Interviewer: The target is an Hpt domain-containing protein from Flavobacterium: MEEPNFTYLNSLTAGDKAFEEKILKIIITEFPEEKNLYLNNIILNKLDQAANNVHKIKHKISLLGLEQSYGLASQHELNLINDNSILHEDFTEILNTINRFLKEL

The starting antibody Fv, numbered sequentially along each chain, is: VH: QVQLQQSGAELMKPGASVKISCKATGYPFTLNDMAWVKQRPGHGLEWIGEINIRFGDTNYNEKFKGKATFTADTSSNTAYMQLSSLTSEDSAVYYCARVMLEFYAMDYWGQGTTLTVSS VL: DIQMTQTTSSLSASLGDRVTISCRASQDISGNLNWYQQKPDGTVKLLIYYADELQSGVPSRFSGSGSGTDYSLTISNLEQEDIATYFCQQSYSDPLTFGGGTKLEIK

Folding the sequences together gives this model.
Amino acid sequence: MEEPNFTYLNSLTAGDKAFEEKILKIIITEFPEEKNLYLNNIILNKLDQAANNVHKIKHKISLLGLEQSYGLASQHELNLINDNSILHEDFTEILNTINRFLKEL
Amino acid sequence: QVQLQQSGAELMKPGASVKISCKATGYPFTLNDMAWVKQRPGHGLEWIGEINIRFGDTNYNEKFKGKATFTADTSSNTAYMQLSSLTSEDSAVYYCARVMLEFYAMDYWGQGTTLTVSS
Amino acid sequence: DIQMTQTTSSLSASLGDRVTISCRASQDISGNLNWYQQKPDGTVKLLIYYADELQSGVPSRFSGSGSGTDYSLTISNLEQEDIATYFCQQSYSDPLTFGGGTKLEIK
């Protein structure tokens, strides 16, 4: 099972702990709101807007080292643009995994 | 020291294609996305799109879909933008720029490549 | 698309002045606003990211502020090297979009 981690983020910040903490604080602050916006747009069948939410969220997925989840998010985004929400349940599980990880910090 | 070195100016005829290169040095090439920006007098700056060097996927401004194609060669640390079916509207200065993490800020820019499409 | 408006296209000021350049977004962008400096030779540099974060190597006389739809770049103690065009750019939503630019001249 793919697990969130800081390997990629550590590489990007090149050991600058202050900068790393700044990025992490933004992820912690923004992710819950982005998750809620996505879920609301799905409920309202606003799939184009849900795709925009996925686009923003998938970059946080990348920052948390979730390579397989990034691929799924990219496909989900494309599907949503084409009025197809078949990957919604799988994407929601990614969101729940990230939410649990961020709460432990 | 991060540097983005772009290929030289191009003079092209309408209907042709051109490929602009952007060679990256001073950082691990696959860690950052690469954006492309168009600048024309009177039209300001336009984001063409970006390529995720790490995963290879591309994201285009709808205005430029079908016009621009992004590629990258990780063995030479070089990003490319191809412009097809050139018209006078494509005459501009084109920049590559490194994308900064979560902020989607372009923290280092190439020197620009001037493209002139003659009538 | 999110439109970014810099209503002042050209601005003249004296050395040592405090200058403020404004940028307005067509919708709330939640602080996802970056500022760039383009010198007359075409060289572009990032000054400010995320509304108020100073990029490494940028003099502290540059600062950013704002929230929601209204953002500002402030240059205190204006210097000759600050002759440039200044652009804002939103990173809230694709496509990323720029303001029209504000050209700063020293009189």

Designer: Every structure and outcome here is computed, and none has been tested experimentally.

Interviewer: How do heavy-chain L31Y and light-chain N32D, Y92D and D94S affect predicted binding?

Designer: It is about unchanged. Light-chain D92 gains a salt bridge to target K56, but D32 sits near the like-charged target E30, and S94 drops a hydrogen bond to target H55. Heavy-chain Y31 keeps target L12 while losing Y8 and S11. Gains and losses may cancel.

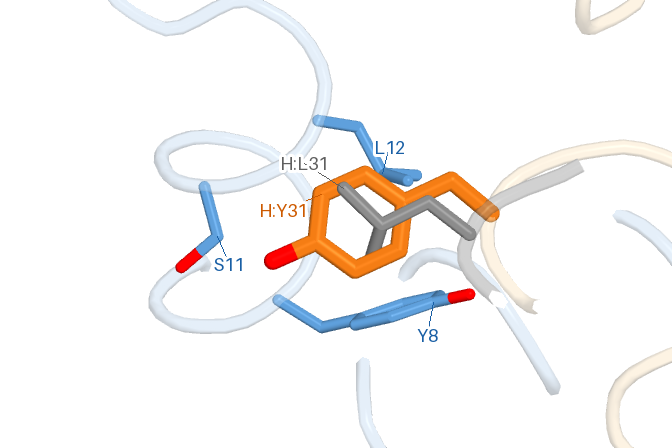
Heavy-chain L31Y beside target Y8, S11 and L12, with the old side chain gray, the new orange and the target blue. These views use one predicted model apiece and draw its polar contacts as dashes; the text follows the consensus of the predictions, so the two can differ.

Interviewer: Would a mutant with heavy-chain L31I, R54S and Y104F plus light-chain Y49F be preferred over the parent?

Designer: No, the parent is predicted to bind far better. Heavy-chain S54 gives up the salt bridge to target E67, I31 loses target S11 and L12, and F104 lacks the hydroxyl that bonded to target H59. These losses probably add up.

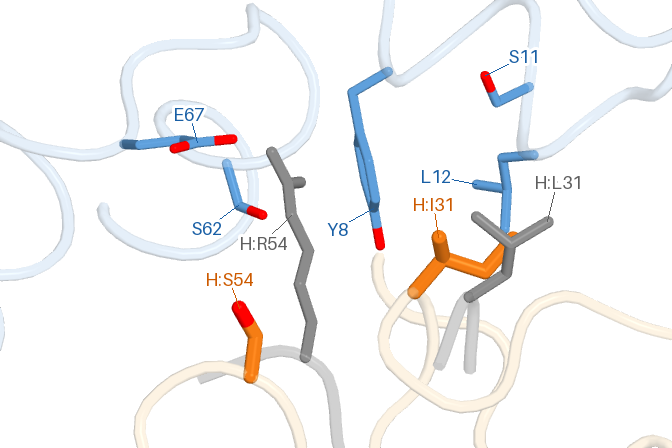
Heavy-chain L31I and R54S with target Y8, S11, L12 and E67.

Interviewer: Are heavy-chain L31Y, D57E and F103E predicted to strengthen or weaken binding?

Designer: To weaken it greatly, with no reliable pose to inspect. The parent's F103 in CDR-H3 lies against target F19, I23 and I26, a hydrophobic patch that plausibly rejects a charge.

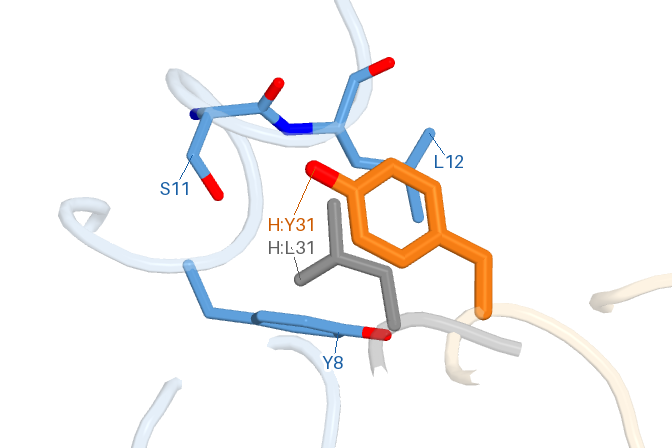
Heavy-chain L31Y near target Y8, S11 and L12.

Interviewer: How would you classify the predicted effect of heavy-chain N52W and F103M?

Designer: Decreased binding. W52 trades a hydrogen bond to target Y70 for packing against H55, K58, H59 and Y70, while M103 covers the same patch as the phenylalanine. The contacts don't explain the decline.

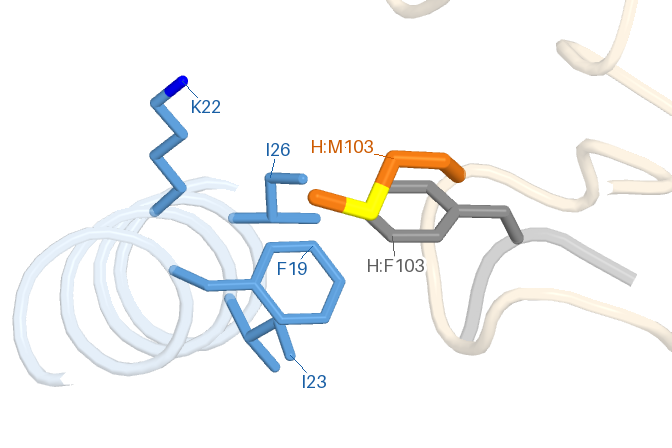
Heavy-chain F103M with target F19, K22, I23 and I26.

Interviewer: Is heavy-chain N52S with light-chain Y49D, Y50F and D94S preferable to the parent?

Designer: No, the predictions favor the parent. Hydrogen bonds to target Y70, E30 and H55 disappear, and light-chain F50 also leaves target I26. The antibody shifts, perhaps for want of those anchors, and heavy-chain L31 loses target Y8 and S11.

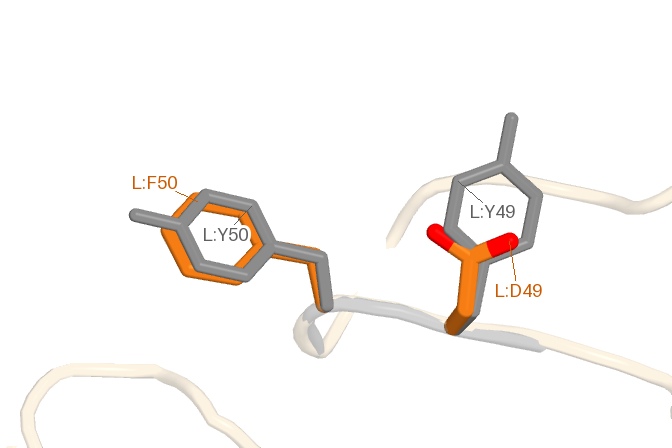
Light-chain Y50F and Y49D, with the old binder laid onto the new pose and no target residue close enough to draw.

Interviewer: Do heavy-chain R54W and light-chain Y92E and D94Q strengthen or weaken binding?

Designer: They are predicted to weaken it. Light-chain E92 pairs with target K56, and Q94 still bonds to target H55. But heavy-chain W54 only grazes target E67, so the arginine's lost salt bridge may outweigh the new one.

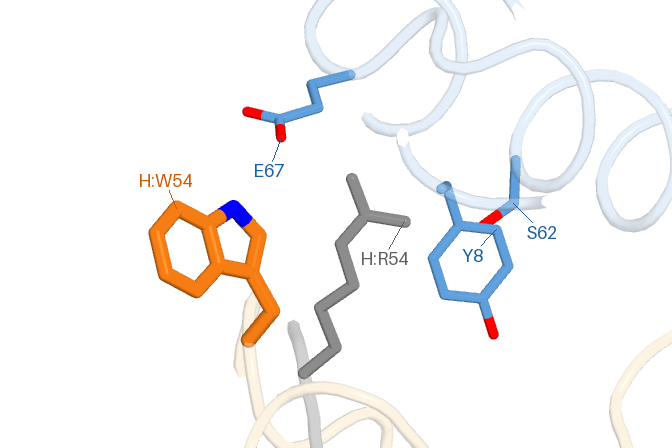
Heavy-chain R54W with target Y8, S62 and E67.

Interviewer: What happens to predicted binding with heavy-chain L31F, F55L and L101I plus light-chain N32W?

Designer: It falls sharply, and the mutant has no trustworthy placement. In the parent, heavy-chain L31 and L101 meet target L12, and F55 meets target E67 and Y70. Reshaping them together may spoil the fit, but no single swap can be blamed.

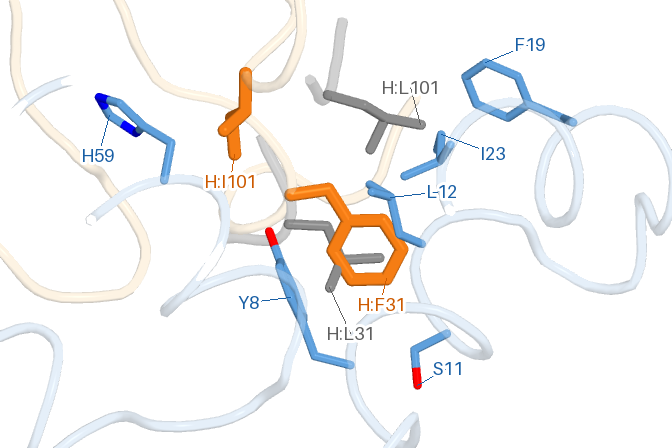
Heavy-chain L31F and L101I with target Y8, L12, F19 and H59.

Interviewer: Would heavy-chain N32R, R54N and F55E with light-chain Y49I beat the parent?

Designer: No, predicted binding is far worse, and the pose is again uncertain. The swaps remove the positive partner of target E67 and put an acid nearby, which could turn attraction into repulsion.

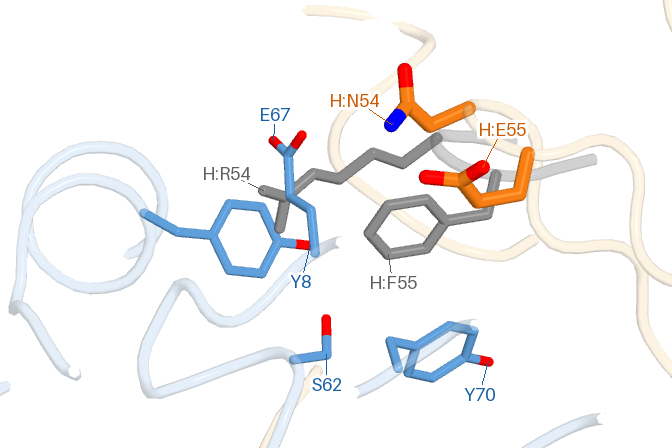
Heavy-chain F55E and R54N laid onto the parent's pose, with target Y8, S62, E67 and Y70.

Interviewer: Should heavy-chain L101I and E102P strengthen or weaken binding?

Designer: They are predicted to strengthen it greatly, so this mutant becomes the parent. E102 has a salt bridge to target K60, but sits among hydrophobic residues and near the acidic target E30. P102 instead nestles against target I23 and L63, while I101 moves from target L12 to L63. Removing an awkward charge and stiffening CDR-H3 may both help.

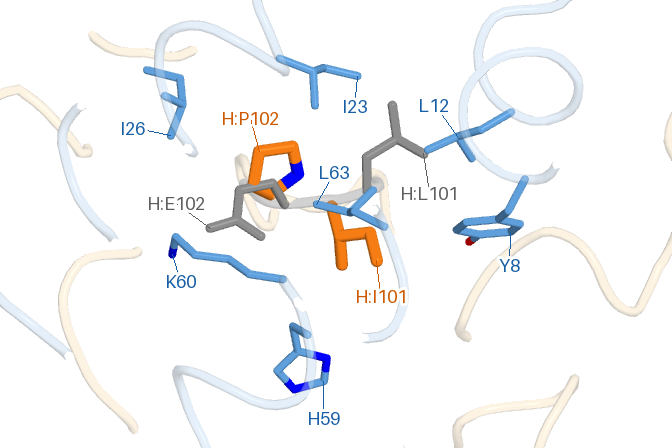
Heavy-chain E102P and L101I with target L12, I23, I26, K60 and L63.

Interviewer: How do you classify heavy-chain L31Y, N32Y, F55Q and I101L?

Designer: Predicted binding decreases. Y31 keeps the leucine's contacts and Y32 reaches target L12. However, Q55 loses its packing against target E67, and L101 leaves target L63 for H59. Either loss could matter.

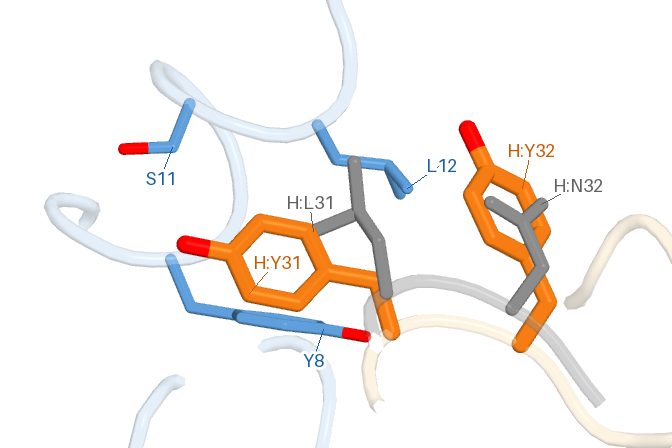
Heavy-chain L31Y and N32Y with target Y8, S11 and L12.

Interviewer: Would heavy-chain P28T with light-chain N32R and E53D be preferred?

Designer: Yes, it is predicted to bind better and becomes the parent. Light-chain R32 forms a salt bridge with target E30, which the asparagine only brushed, and that seems the likeliest cause. Light-chain D53 keeps the bridge to target K22, and Y50 regains a hydrogen bond to target E30. Heavy-chain T28 makes no lasting contact.

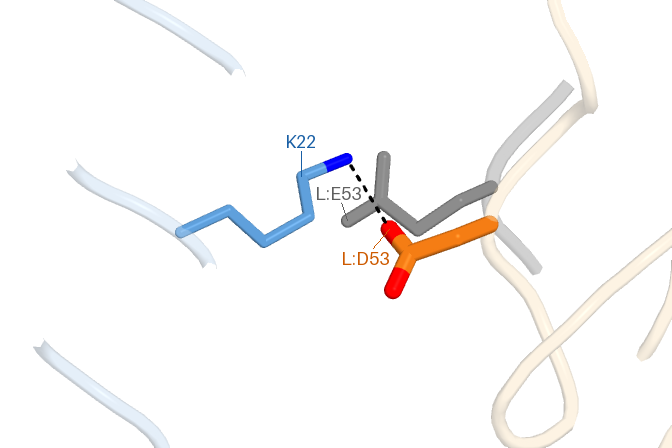
Light-chain E53D with target K22.

Interviewer: Which way do heavy-chain R54H and light-chain Y50V and D53Y move binding?

Designer: They are predicted to weaken it. Heavy-chain H54 hydrogen-bonds to target E67 and light-chain Y53 rests against target K22, but neither keeps its salt bridge. Light-chain V50 loses the bond to target E30 and hardly reaches I26. Mere contact seems a poor substitute for these polar pairings.

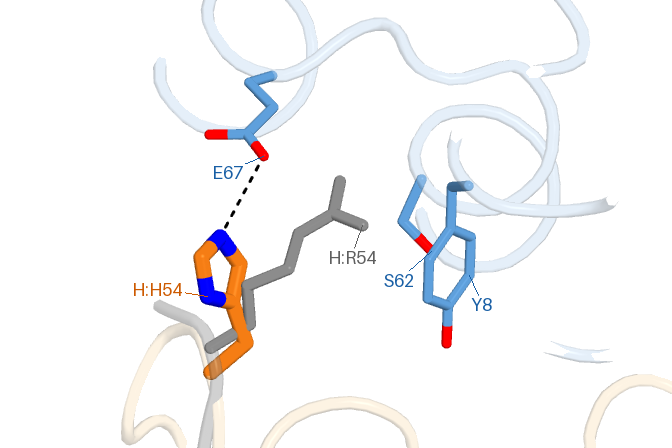
Heavy-chain R54H with target Y8, S62 and E67.

Interviewer: What is the predicted effect of heavy-chain N59S, M100L and Y104T with light-chain Y49V?

Designer: A large decrease. Heavy-chain L100 still meets target F19, but S59 loses its hydrogen bond to target H55, and T104 loses target H59. Light-chain V49, in the framework, lets go of target K22. The shorter side chains probably cannot reach, and the antibody repositions.

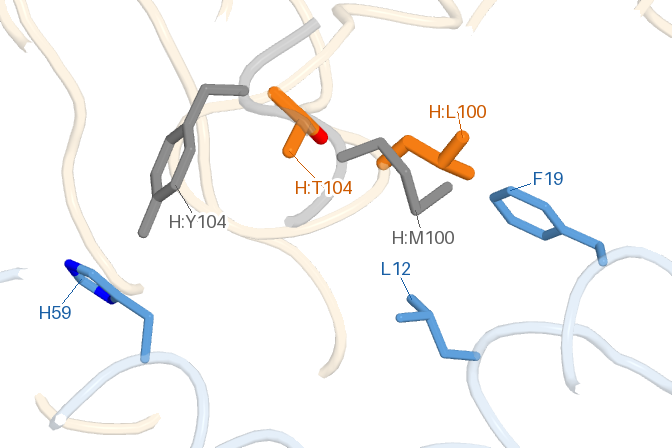
Heavy-chain M100L and Y104T with target L12, F19 and H59.

Interviewer: Would heavy-chain N32F and F55Y be preferred over the parent?

Designer: No, predicted binding is about equal, so the parent stays. F32 adds packing against target L12, while Y55 keeps target Y70 but loses E67, possibly an even trade.

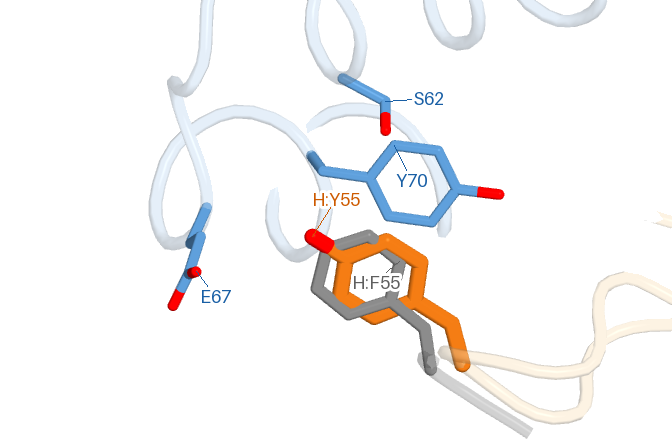
Heavy-chain F55Y with target S62, E67 and Y70.

Interviewer: Do heavy-chain N32F, D33L, N52Y and F55Y strengthen or weaken binding?

Designer: They are predicted to strengthen it, and all carry forward. The asparagine at 52 bonds to target Y70, whereas Y52 bonds to target Y8 and S62 and lies against H59, S62 and Y70. Y55 now hydrogen-bonds to target E67. Since N32F and F55Y alone are neutral, the gain appears to need N52Y, D33L or both. L33 only skims target H59, so I suspect the tyrosine.

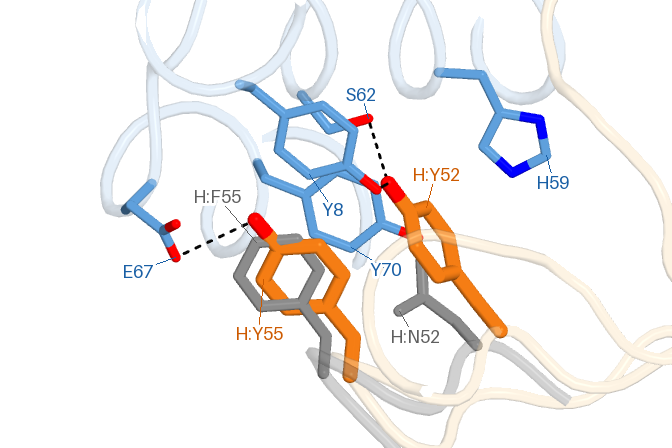
Heavy-chain N52Y and F55Y with target Y8, H59, S62, E67 and Y70.

Interviewer: How would you classify heavy-chain Y52N and P102S?

Designer: Predicted binding decreases. N52 recovers the bond to target Y70 but gives up Y8, S62 and H59. S102 keeps target I23 while losing I26 and L63. Both thin the packing, and their shares can't be separated.

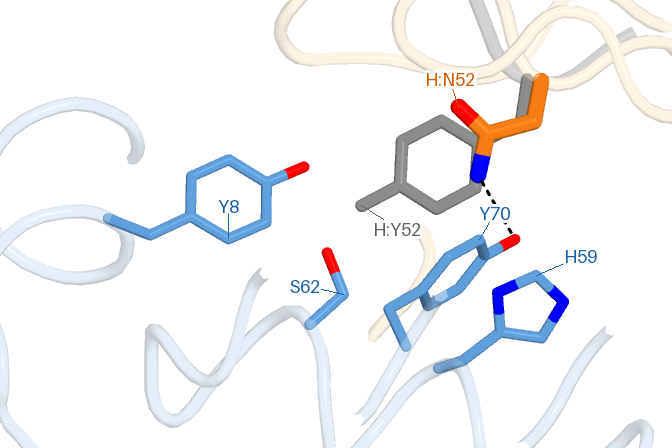
Heavy-chain Y52N with target Y8, H59, S62 and Y70.

Interviewer: Which design comes out best overall?

Designer: The one carrying heavy-chain P28T, N32F, D33L, N52Y, F55Y, L101I and E102P with light-chain N32R and E53D. It is predicted to bind far better than the start, with a confidently modelled interface: VH: QVQLQQSGAELMKPGASVKISCKATGYTFTLFLMAWVKQRPGHGLEWIGEIYIRYGDTNYNEKFKGKATFTADTSSNTAYMQLSSLTSEDSAVYYCARVMIPFYAMDYWGQGTTLTVSS VL: DIQMTQTTSSLSASLGDRVTISCRASQDISGRLNWYQQKPDGTVKLLIYYADDLQSGVPSRFSGSGSGTDYSLTISNLEQEDIATYFCQQSYSDPLTFGGGTKLEIK

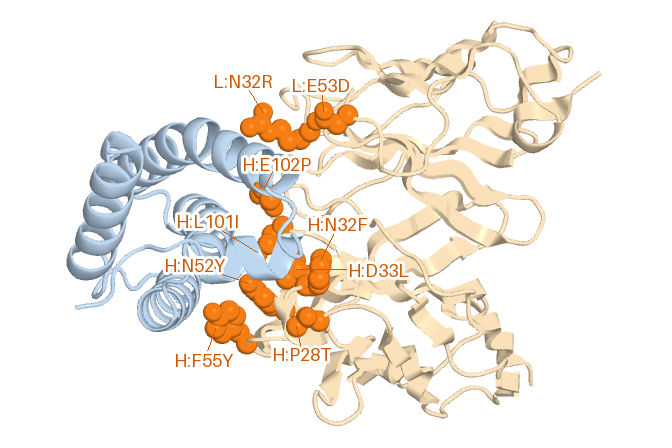
The final complex, with the target pale blue, the binder pale orange and side chains that differ from the start as orange spheres.

Interviewer: What does this target want from a binder?

Designer: The predictions favor a nonpolar CDR-H3, with heavy-chain M100, I101, P102 and F103 covering the helical surface formed by target L12, F19, I23, I26 and L63. Heavy-chain L31 adds cover for target Y8, S11 and L12.

They also favor tyrosines that both pack and hydrogen-bond: heavy-chain Y52 at target Y8, S62 and H59, Y55 at target E67 and Y70, Y104 at target H59, and light-chain Y50 at target I26 and E30. Heavy-chain N59 supplies a hydrogen bond to target H55.

Around these, charges should be complementary. Heavy-chain R54 and D57 pair with target E67 and K58, and light-chain R32 and D53 with target E30 and K22.

The predictions disfavor acids at heavy-chain 102 and 103, replacing heavy-chain R54, and stripping the hydroxyl or ring from heavy-chain Y104 or light-chain Y50. Bulk alone, as with tryptophan at heavy-chain 52 or 54, shows no benefit. Because the swaps come in groups, each preference is an inference.